# Fitting antibody loops to a bacterial DUF1059 protein

How do you grip a surface that mixes aromatic rings with charges of both signs? That is the problem posed by this site on a bacterial DUF1059 domain-containing protein. Rings offer nonpolar surface to cover, while the arginines and acids among them generally need water or a polar partner.

The binder is an antibody Fv, made of heavy-chain and light-chain variable domains. All structures and binding effects here are computed rather than measured.

The target: MSYARFTAESDVYVYASAAGGIECCRCRFIADNQGPARSNAVMVDEDEMIAHLEKHRRAGHRVPDNAFEQLRADRDARARGA

The starting antibody: VH: QVQLVQSGAEVKKPGSSVKVSCKASGGTLSYDYISWVRQAPGQGLEWMGWIFPRARDTNYAQKFQGRVIITADESSNTAYMELNSLKSEDTAVYYCAKLKLELGDDGRLLGWSGLDIWGQGTMVTVSS VL: DIVLTQTPLSLPVSLGDQASISCRSSQSLLDSNGNTSLHWYLQKPGQSPKLLIYKVSNRASGVPDRFSGSGSGTDFTLKISRVEAEDLGVYFCSQTTQDETPTFGAGTKLELK

Modelled complex:
Amino acid sequence: MSYARFTAESDVYVYASAAGGIECCRCRFIADNQGPARSNAVMVDEDEMIAHLEKHRRAGHRVPDNAFEQLRADRDARARGA
Amino acid sequence: QVQLVQSGAEVKKPGSSVKVSCKASGGTLSYDYISWVRQAPGQGLEWMGWIFPRARDTNYAQKFQGRVIITADESSNTAYMELNSLKSEDTAVYYCAKLKLELGDDGRLLGWSGLDIWGQGTMVTVSS
Amino acid sequence: DIVLTQTPLSLPVSLGDQASISCRSSQSLLDSNGNTSLHWYLQKPGQSPKLLIYKVSNRASGVPDRFSGSGSGTDFTLKISRVEAEDLGVYFCSQTTQDETPTFGAGTKLELK
């Protein structure tokens, strides 16, 4: 499941990682083109990723509103199942 | 360099399903878009879909939506394409291929560099 | 979906000839980031396709400089300055434009007269 993909309206690719956590793929704050694993920012949960994506917006990067909405929805659903 | 090795040829009856595997060696497929493309005998190339394995993120061509399932198993470094409800017109060679995301030094998406590594192809024949 | 129209569909040549293949798209391939993701592949008989040119004009690793690509917007061209026997086969253009379904042209068969 992805919260955002690289599109004409998004500078971020954010998803729940199959390896655990939430990843910002090829993160602009990590300018290392030597390998995709070295270019990803990994957050432990939805709140950390929300804060990370707010950093992207403050830097002028496009982040779709729906990414925040989906992250909040997943956080809230996880809290209810806990 | 990454190599993609696909499962062997299959003969199927109409109405059945086929699942083709695509194993990567010389690198992980976890952070690459793995596309599936088919080619009917004497015909051109037709894109079916892709998966980004780490995200378990998939996209299917509308023509195949509802009949194709693309999956990946990161532990075995293998992608799979399953095509259901087979018809004779599904007779084709099925390829997996790697699409590389290309980013600039500032992290801006520069576009995609095409399908740079292809599997050897898997012939699927659908006949009664 | 973006339709790619290749011309000609068959291109008979003699070895040493210059060859030119056209690919026209149903809409501009220039995206909002300034990229044009139009690529060329060669499929030799009995083989998988191989990437020749990516993003209009960039040669893939190991591709001889007799291959060149050009174009913009909706019109693209692949040129072979001097055809060799190893160049025979079917050439496909393809687009991977952001937010669009990837598509291929129908192919151009480069074959001996």

Numbering runs sequentially along each chain, without a standard antibody scheme. Each step mutates the best design so far, called the template, and is compared with it.

## The charged contacts

What happens when heavy-chain R54M, R56M and R108E are combined with light-chain N33D? Predicted affinity falls sharply. In the template, heavy-chain R54 forms a salt bridge with target E23, and heavy-chain R56 touches target A18. Heavy-chain R108 sits near the like charges of target R28 and R62, and light-chain N33 hydrogen-bonds to that same R62.

Placing acids near arginines sounds sensible, but the variant has no reliable binding position. Losing the salt bridge may contribute, though no single mutation can be blamed.

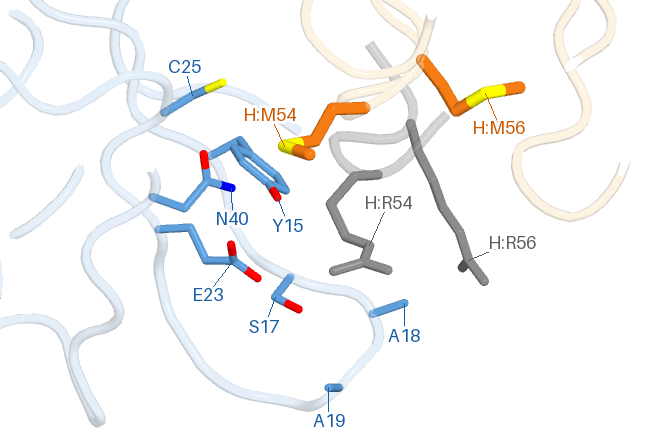
Heavy-chain R54M and R56M near target Y15, A18 and E23, with old side chains gray, new ones orange and target residues blue. Each close-up shows one of several predicted models, with close polar atoms joined by dashes; the discussion ignores those that don't recur across predictions.

## CDR-H1, CDR-H2 and a glycine in CDR-H3

Is there room for heavy-chain A55L in CDR-H2? The calculation strongly disfavors it. The alanine rests against target Y15 and makes a backbone hydrogen bond with target M1. With leucine, the model cannot settle on a complex, suggesting that a long, branched side chain crowds this spot.

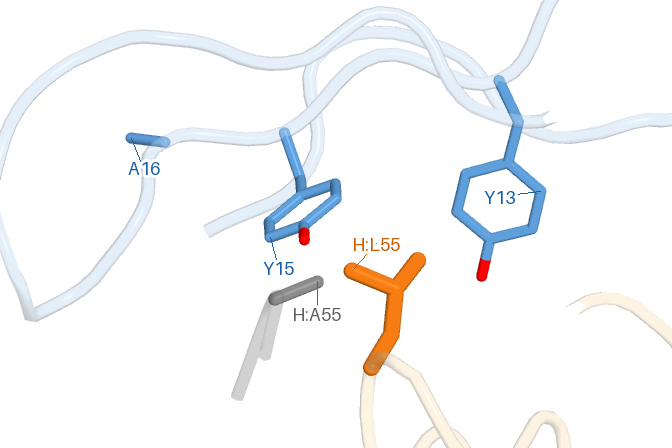
Heavy-chain A55L beside target Y13, Y15 and A16.

How does heavy-chain Y31H, in CDR-H1, compare? Predicted affinity is about the same. Tyrosine lies against target P36 and A37, whereas histidine keeps A37 and hydrogen-bonds to target N40. The polar bond may offset the lost surface, and tyrosine stays.

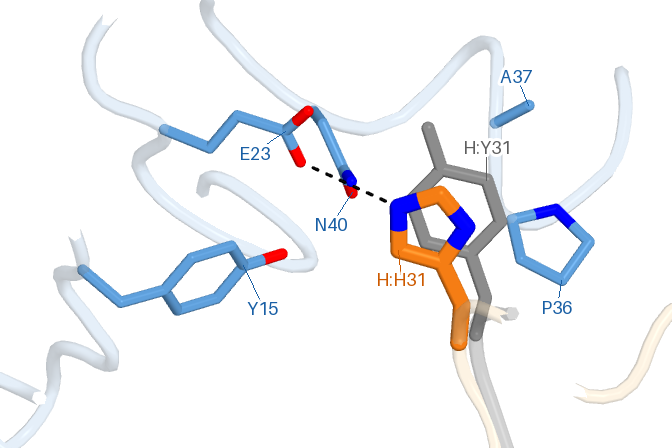
Heavy-chain Y31H with target P36, A37 and N40.

What does heavy-chain G104P do in CDR-H3? The predicted effect is large and negative. Glycine has no lasting contact with the target, yet the proline variant cannot be placed with confidence. Contacts do not explain this, but proline may forbid a backbone shape the loop needs.

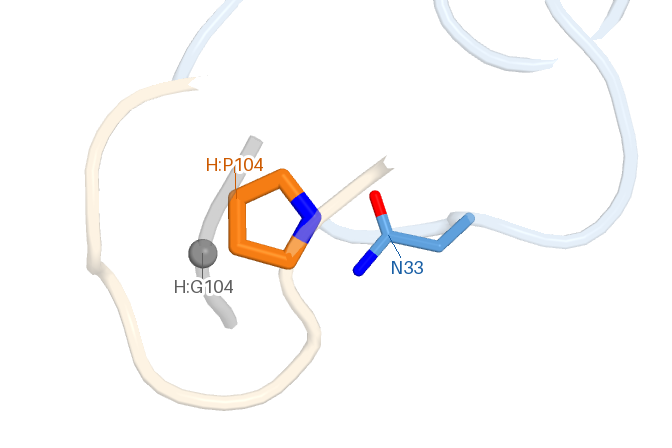
Heavy-chain G104P, laid onto the template's pose, with target N33.

And proline in CDR-H2, with heavy-chain A55P? This variant is predicted to bind better and becomes the template. The backbone bond to target M1 disappears, but the proline meets both target Y13 and Y15. Its compact ring plausibly fits these aromatic faces where leucine could not.

The whole antibody also shifts. Heavy-chain Y31 moves from target P36 and A37 to S39 and N40, heavy-chain Y33 leaves target Y13, and heavy-chain D32 gains a salt bridge with target R26. The benefit may therefore reach beyond the proline itself.

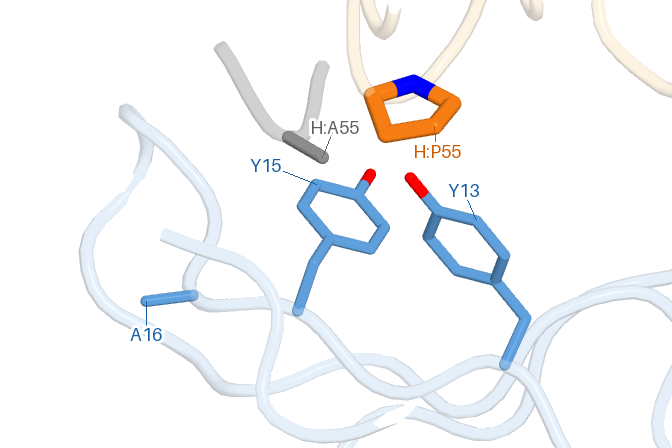
Heavy-chain A55P beside target Y13, Y15 and A16.

## Around target R5 and F6

Can CDR-H1 take heavy-chain Y33D? The variant is expected to be a much weaker binder. The tyrosine now leans on target F6, and with aspartate no dependable complex emerges. A short, charged side chain is probably a poor cover for a phenyl ring.

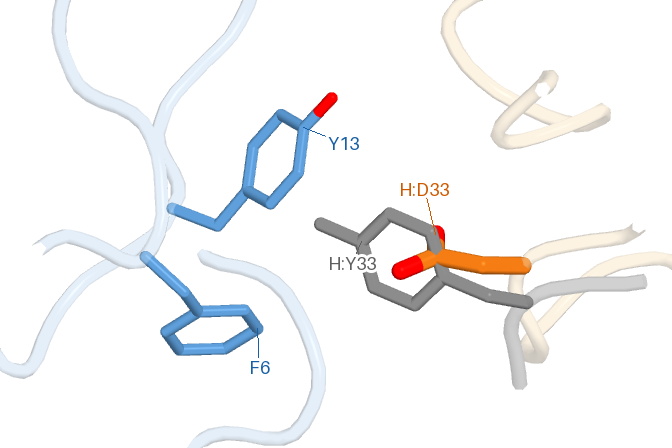
Heavy-chain Y33D with target F6 and Y13.

What about heavy-chain L109F in CDR-H3? Predicted affinity rises, and the mutation is carried forward. Leucine touches target F6 and D11, with a backbone hydrogen bond to D11. Phenylalanine keeps that bond and the F6 contact while trading the close fit against D11 for target T7. Its broad, flat ring may cover this stretch better.

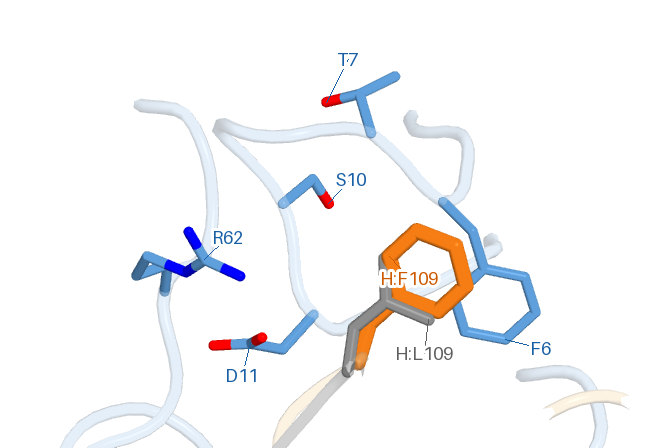
Heavy-chain L109F with target F6, T7 and D11.

How does heavy-chain D57N fare in CDR-H2? It is predicted to bind far worse. Aspartate forms a salt bridge with target R5 and a hydrogen bond with target Y13, while the asparagine variant finds no convincing placement. Since the two side chains are similar in size, the missing charge is the likely cause.

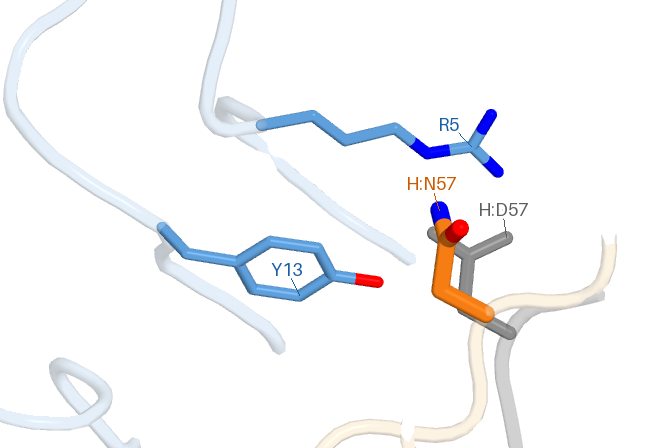
Heavy-chain D57N, laid onto the template's pose, with target R5 and Y13.

## CDR-H3 and the neighboring loops

Does the same swap matter in heavy-chain D105N? The predicted effect is negligible, so the template stands. Both residues hydrogen-bond to target R28 through their backbone, and heavy-chain F52 adds a contact with target F6. A backbone bond does not require a charged side chain, which probably explains the contrast with position 57.

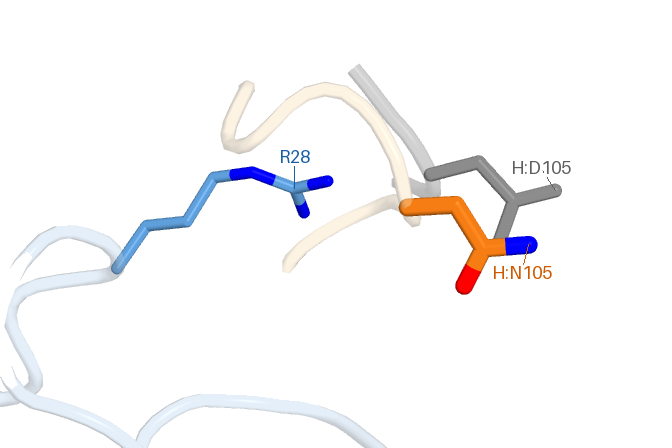
Heavy-chain D105N next to target R28.

What comes of a larger side chain in heavy-chain L103F? The calculation has no real preference, and leucine stays for this step. Leucine touches target R26, and phenylalanine additionally reaches target F6 and R28. Heavy-chain F52 and R108 also gain contacts, with target F6 and R62 respectively. Why the extra surface brings no benefit is unclear.

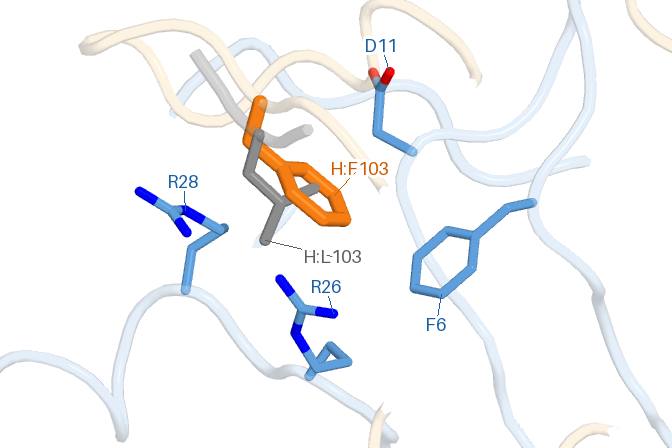
Heavy-chain L103F with target F6, R26 and R28.

How do heavy-chain Y31F, D32S and G104S behave together with light-chain Q98N? The set is heavily disfavored by the calculation. Heavy-chain residue 31 moves from target R38 and S39 toward C25 and R26, keeping N40. Heavy-chain S32 loses the salt bridge with target R26, and position 104 still makes no steady contact.

Light-chain N98 only grazes target A8, which glutamine lay against, although light-chain N33 now engages A8. Heavy-chain D57 also fits less closely against target R5. The lost salt bridge is a reasonable suspect, but it is not tested alone.

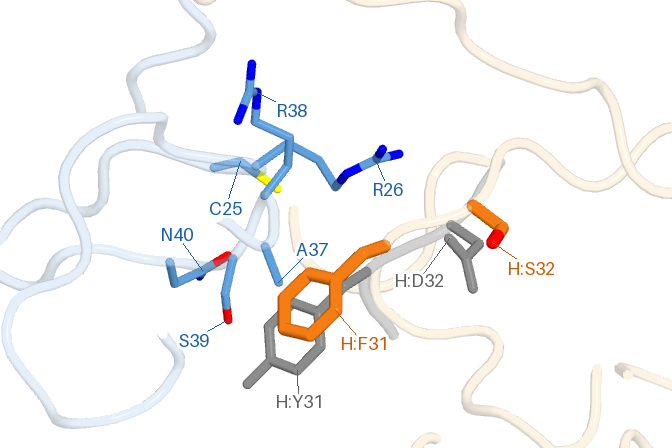
Heavy-chain Y31F and D32S with target C25, R26, R38, S39 and N40.

What if heavy-chain D105A and D106N accompany light-chain N33L and D99G? Predicted affinity falls. The heavy-chain pair keep their backbone bonds to target R28 and H61, and heavy-chain Y31 gains target R26. Light-chain residue 33 trades a faint contact with target R62 for one with A8.

Light-chain G99, however, loses the aspartate's contacts with target T7 and A8, including a hydrogen bond. That loss could matter, as could removing so much negative charge near an arginine-rich surface.

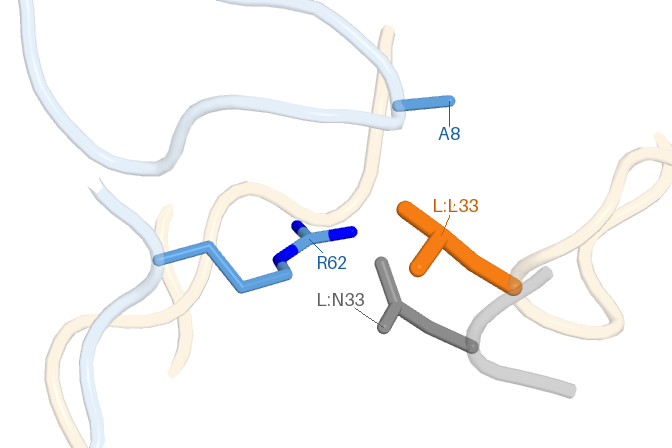
Light-chain N33L with target A8 and R62.

Does heavy-chain W112F alter the picture? Predicted binding hardly moves, and the mutation is not kept. Tryptophan only brushes target F6, and phenylalanine makes no steady contact, while heavy-chain F109 picks up target D11. This position seems peripheral.

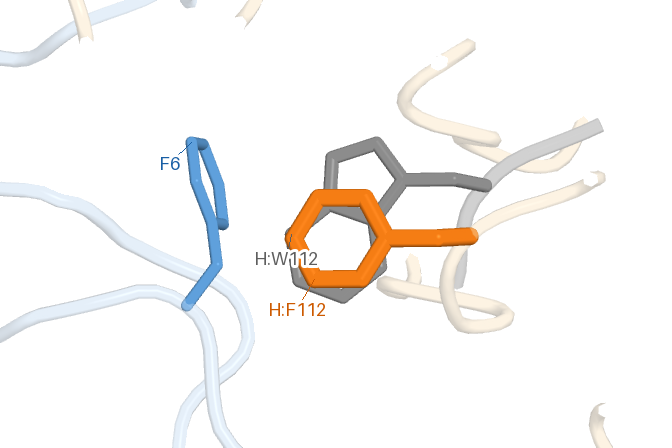
Heavy-chain W112F with target F6.

What is the effect of heavy-chain R56G and L103F with light-chain T96D and P102I? The variant is expected to be a stronger binder, and all four mutations enter the template. Heavy-chain F103 adds target F6 to its R26 contact. The other three positions have no steady target contact before or after.

Elsewhere, light-chain D31 meets target A8, light-chain N33 hydrogen-bonds to the A8 backbone, and light-chain E100 forms a salt bridge with target R5. Because L103F alone was neutral, the gain presumably needs at least one of the other mutations, perhaps through loop shape or a more negative overall charge.

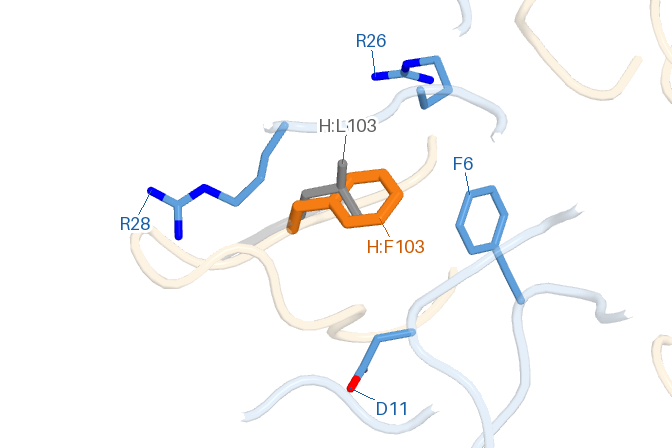
Heavy-chain L103F with target F6, D11, R26 and R28.

## Beside target E23 and N40

Can histidine stand in for arginine in heavy-chain R54H? Predicted affinity holds steady, and arginine remains. The salt bridge with target E23 becomes a hydrogen bond, and histidine also touches target Y15 and bonds to it through the backbone.

Heavy-chain Y31 exchanges target S39 for contacts with C25 and R26, and heavy-chain W50 takes over some of heavy-chain D57's contact with target R5. A polar partner for E23 may be enough here, even without a full charge.

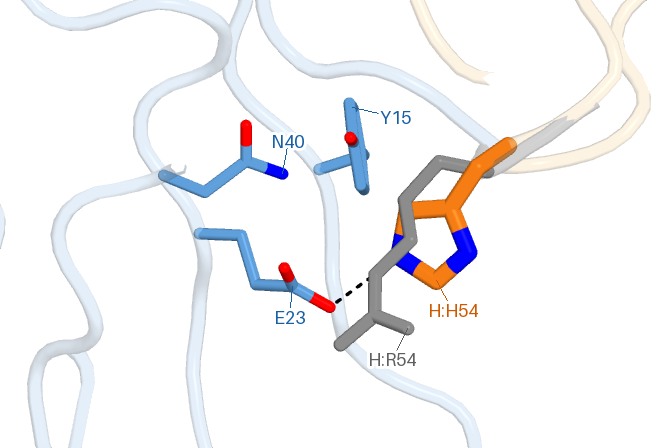
Heavy-chain R54H with target Y15, E23 and N40.

And heavy-chain Y31N? The calculation rates it about level with the template, which is unchanged. Asparagine keeps the backbone bond to target R26, gives up R38 and S39, touches C25 and hydrogen-bonds to N40. As with histidine, that bond may compensate for lost surface.

Heavy-chain D57 also swaps its salt bridge with target R5 for a hydrogen bond to target S2. So this bridge is not indispensable in every setting, perhaps because the template now also has light-chain E100 paired with R5.

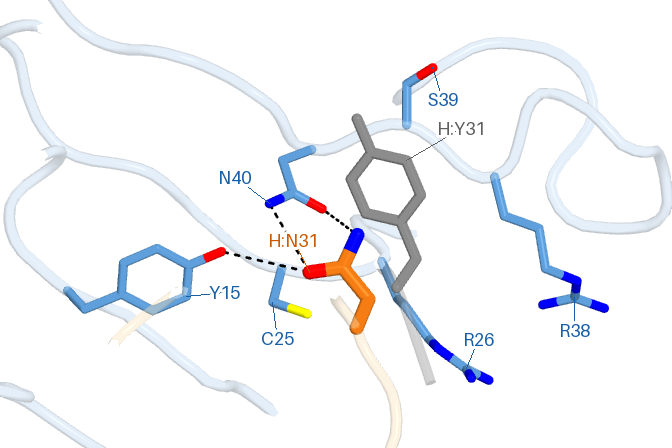
Heavy-chain Y31N with target C25, R26, R38, S39 and N40.

## The complex as a whole

The best design carries heavy-chain A55P, R56G, L103F and L109F with light-chain T96D and P102I. It is predicted to bind far better than the starting antibody, and its interface is modelled with confidence.

Its sequence: VH: QVQLVQSGAEVKKPGSSVKVSCKASGGTLSYDYISWVRQAPGQGLEWMGWIFPRPGDTNYAQKFQGRVIITADESSNTAYMELNSLKSEDTAVYYCAKLKLEFGDDGRFLGWSGLDIWGQGTMVTVSS VL: DIVLTQTPLSLPVSLGDQASISCRSSQSLLDSNGNTSLHWYLQKPGQSPKLLIYKVSNRASGVPDRFSGSGSGTDFTLKISRVEAEDLGVYFCSQDTQDETITFGAGTKLELK

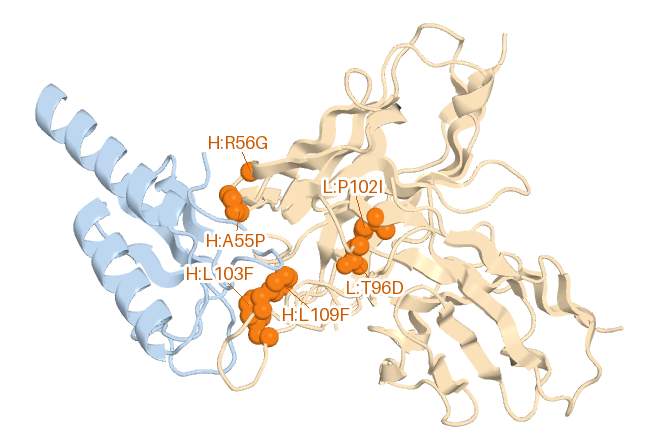
The whole final complex, with the target pale blue, the antibody pale orange and side chains that differ from the start as orange spheres.

## What this target wants

The predictions favor rings against the target's aromatic residues. Heavy-chain F52 and a compact proline at 55 cover the strand surface around target Y13, Y15 and C25. Heavy-chain F109 covers target F6 and T7, with heavy-chain L101 and F103 also meeting F6.

Around these patches, the favored design pairs charges: heavy-chain D57 and light-chain E100 with target R5, heavy-chain D32 with target R26, and heavy-chain R108 with target D11. Target E23 accepts arginine or histidine at heavy-chain 54. Heavy-chain 31 tolerates tyrosine, histidine or asparagine, and heavy-chain 105, which binds through its backbone, need not be charged.

The predictions argue against leucine at heavy-chain 55, aspartate at heavy-chain 33, proline at heavy-chain 104 and neutralizing heavy-chain D57 to asparagine.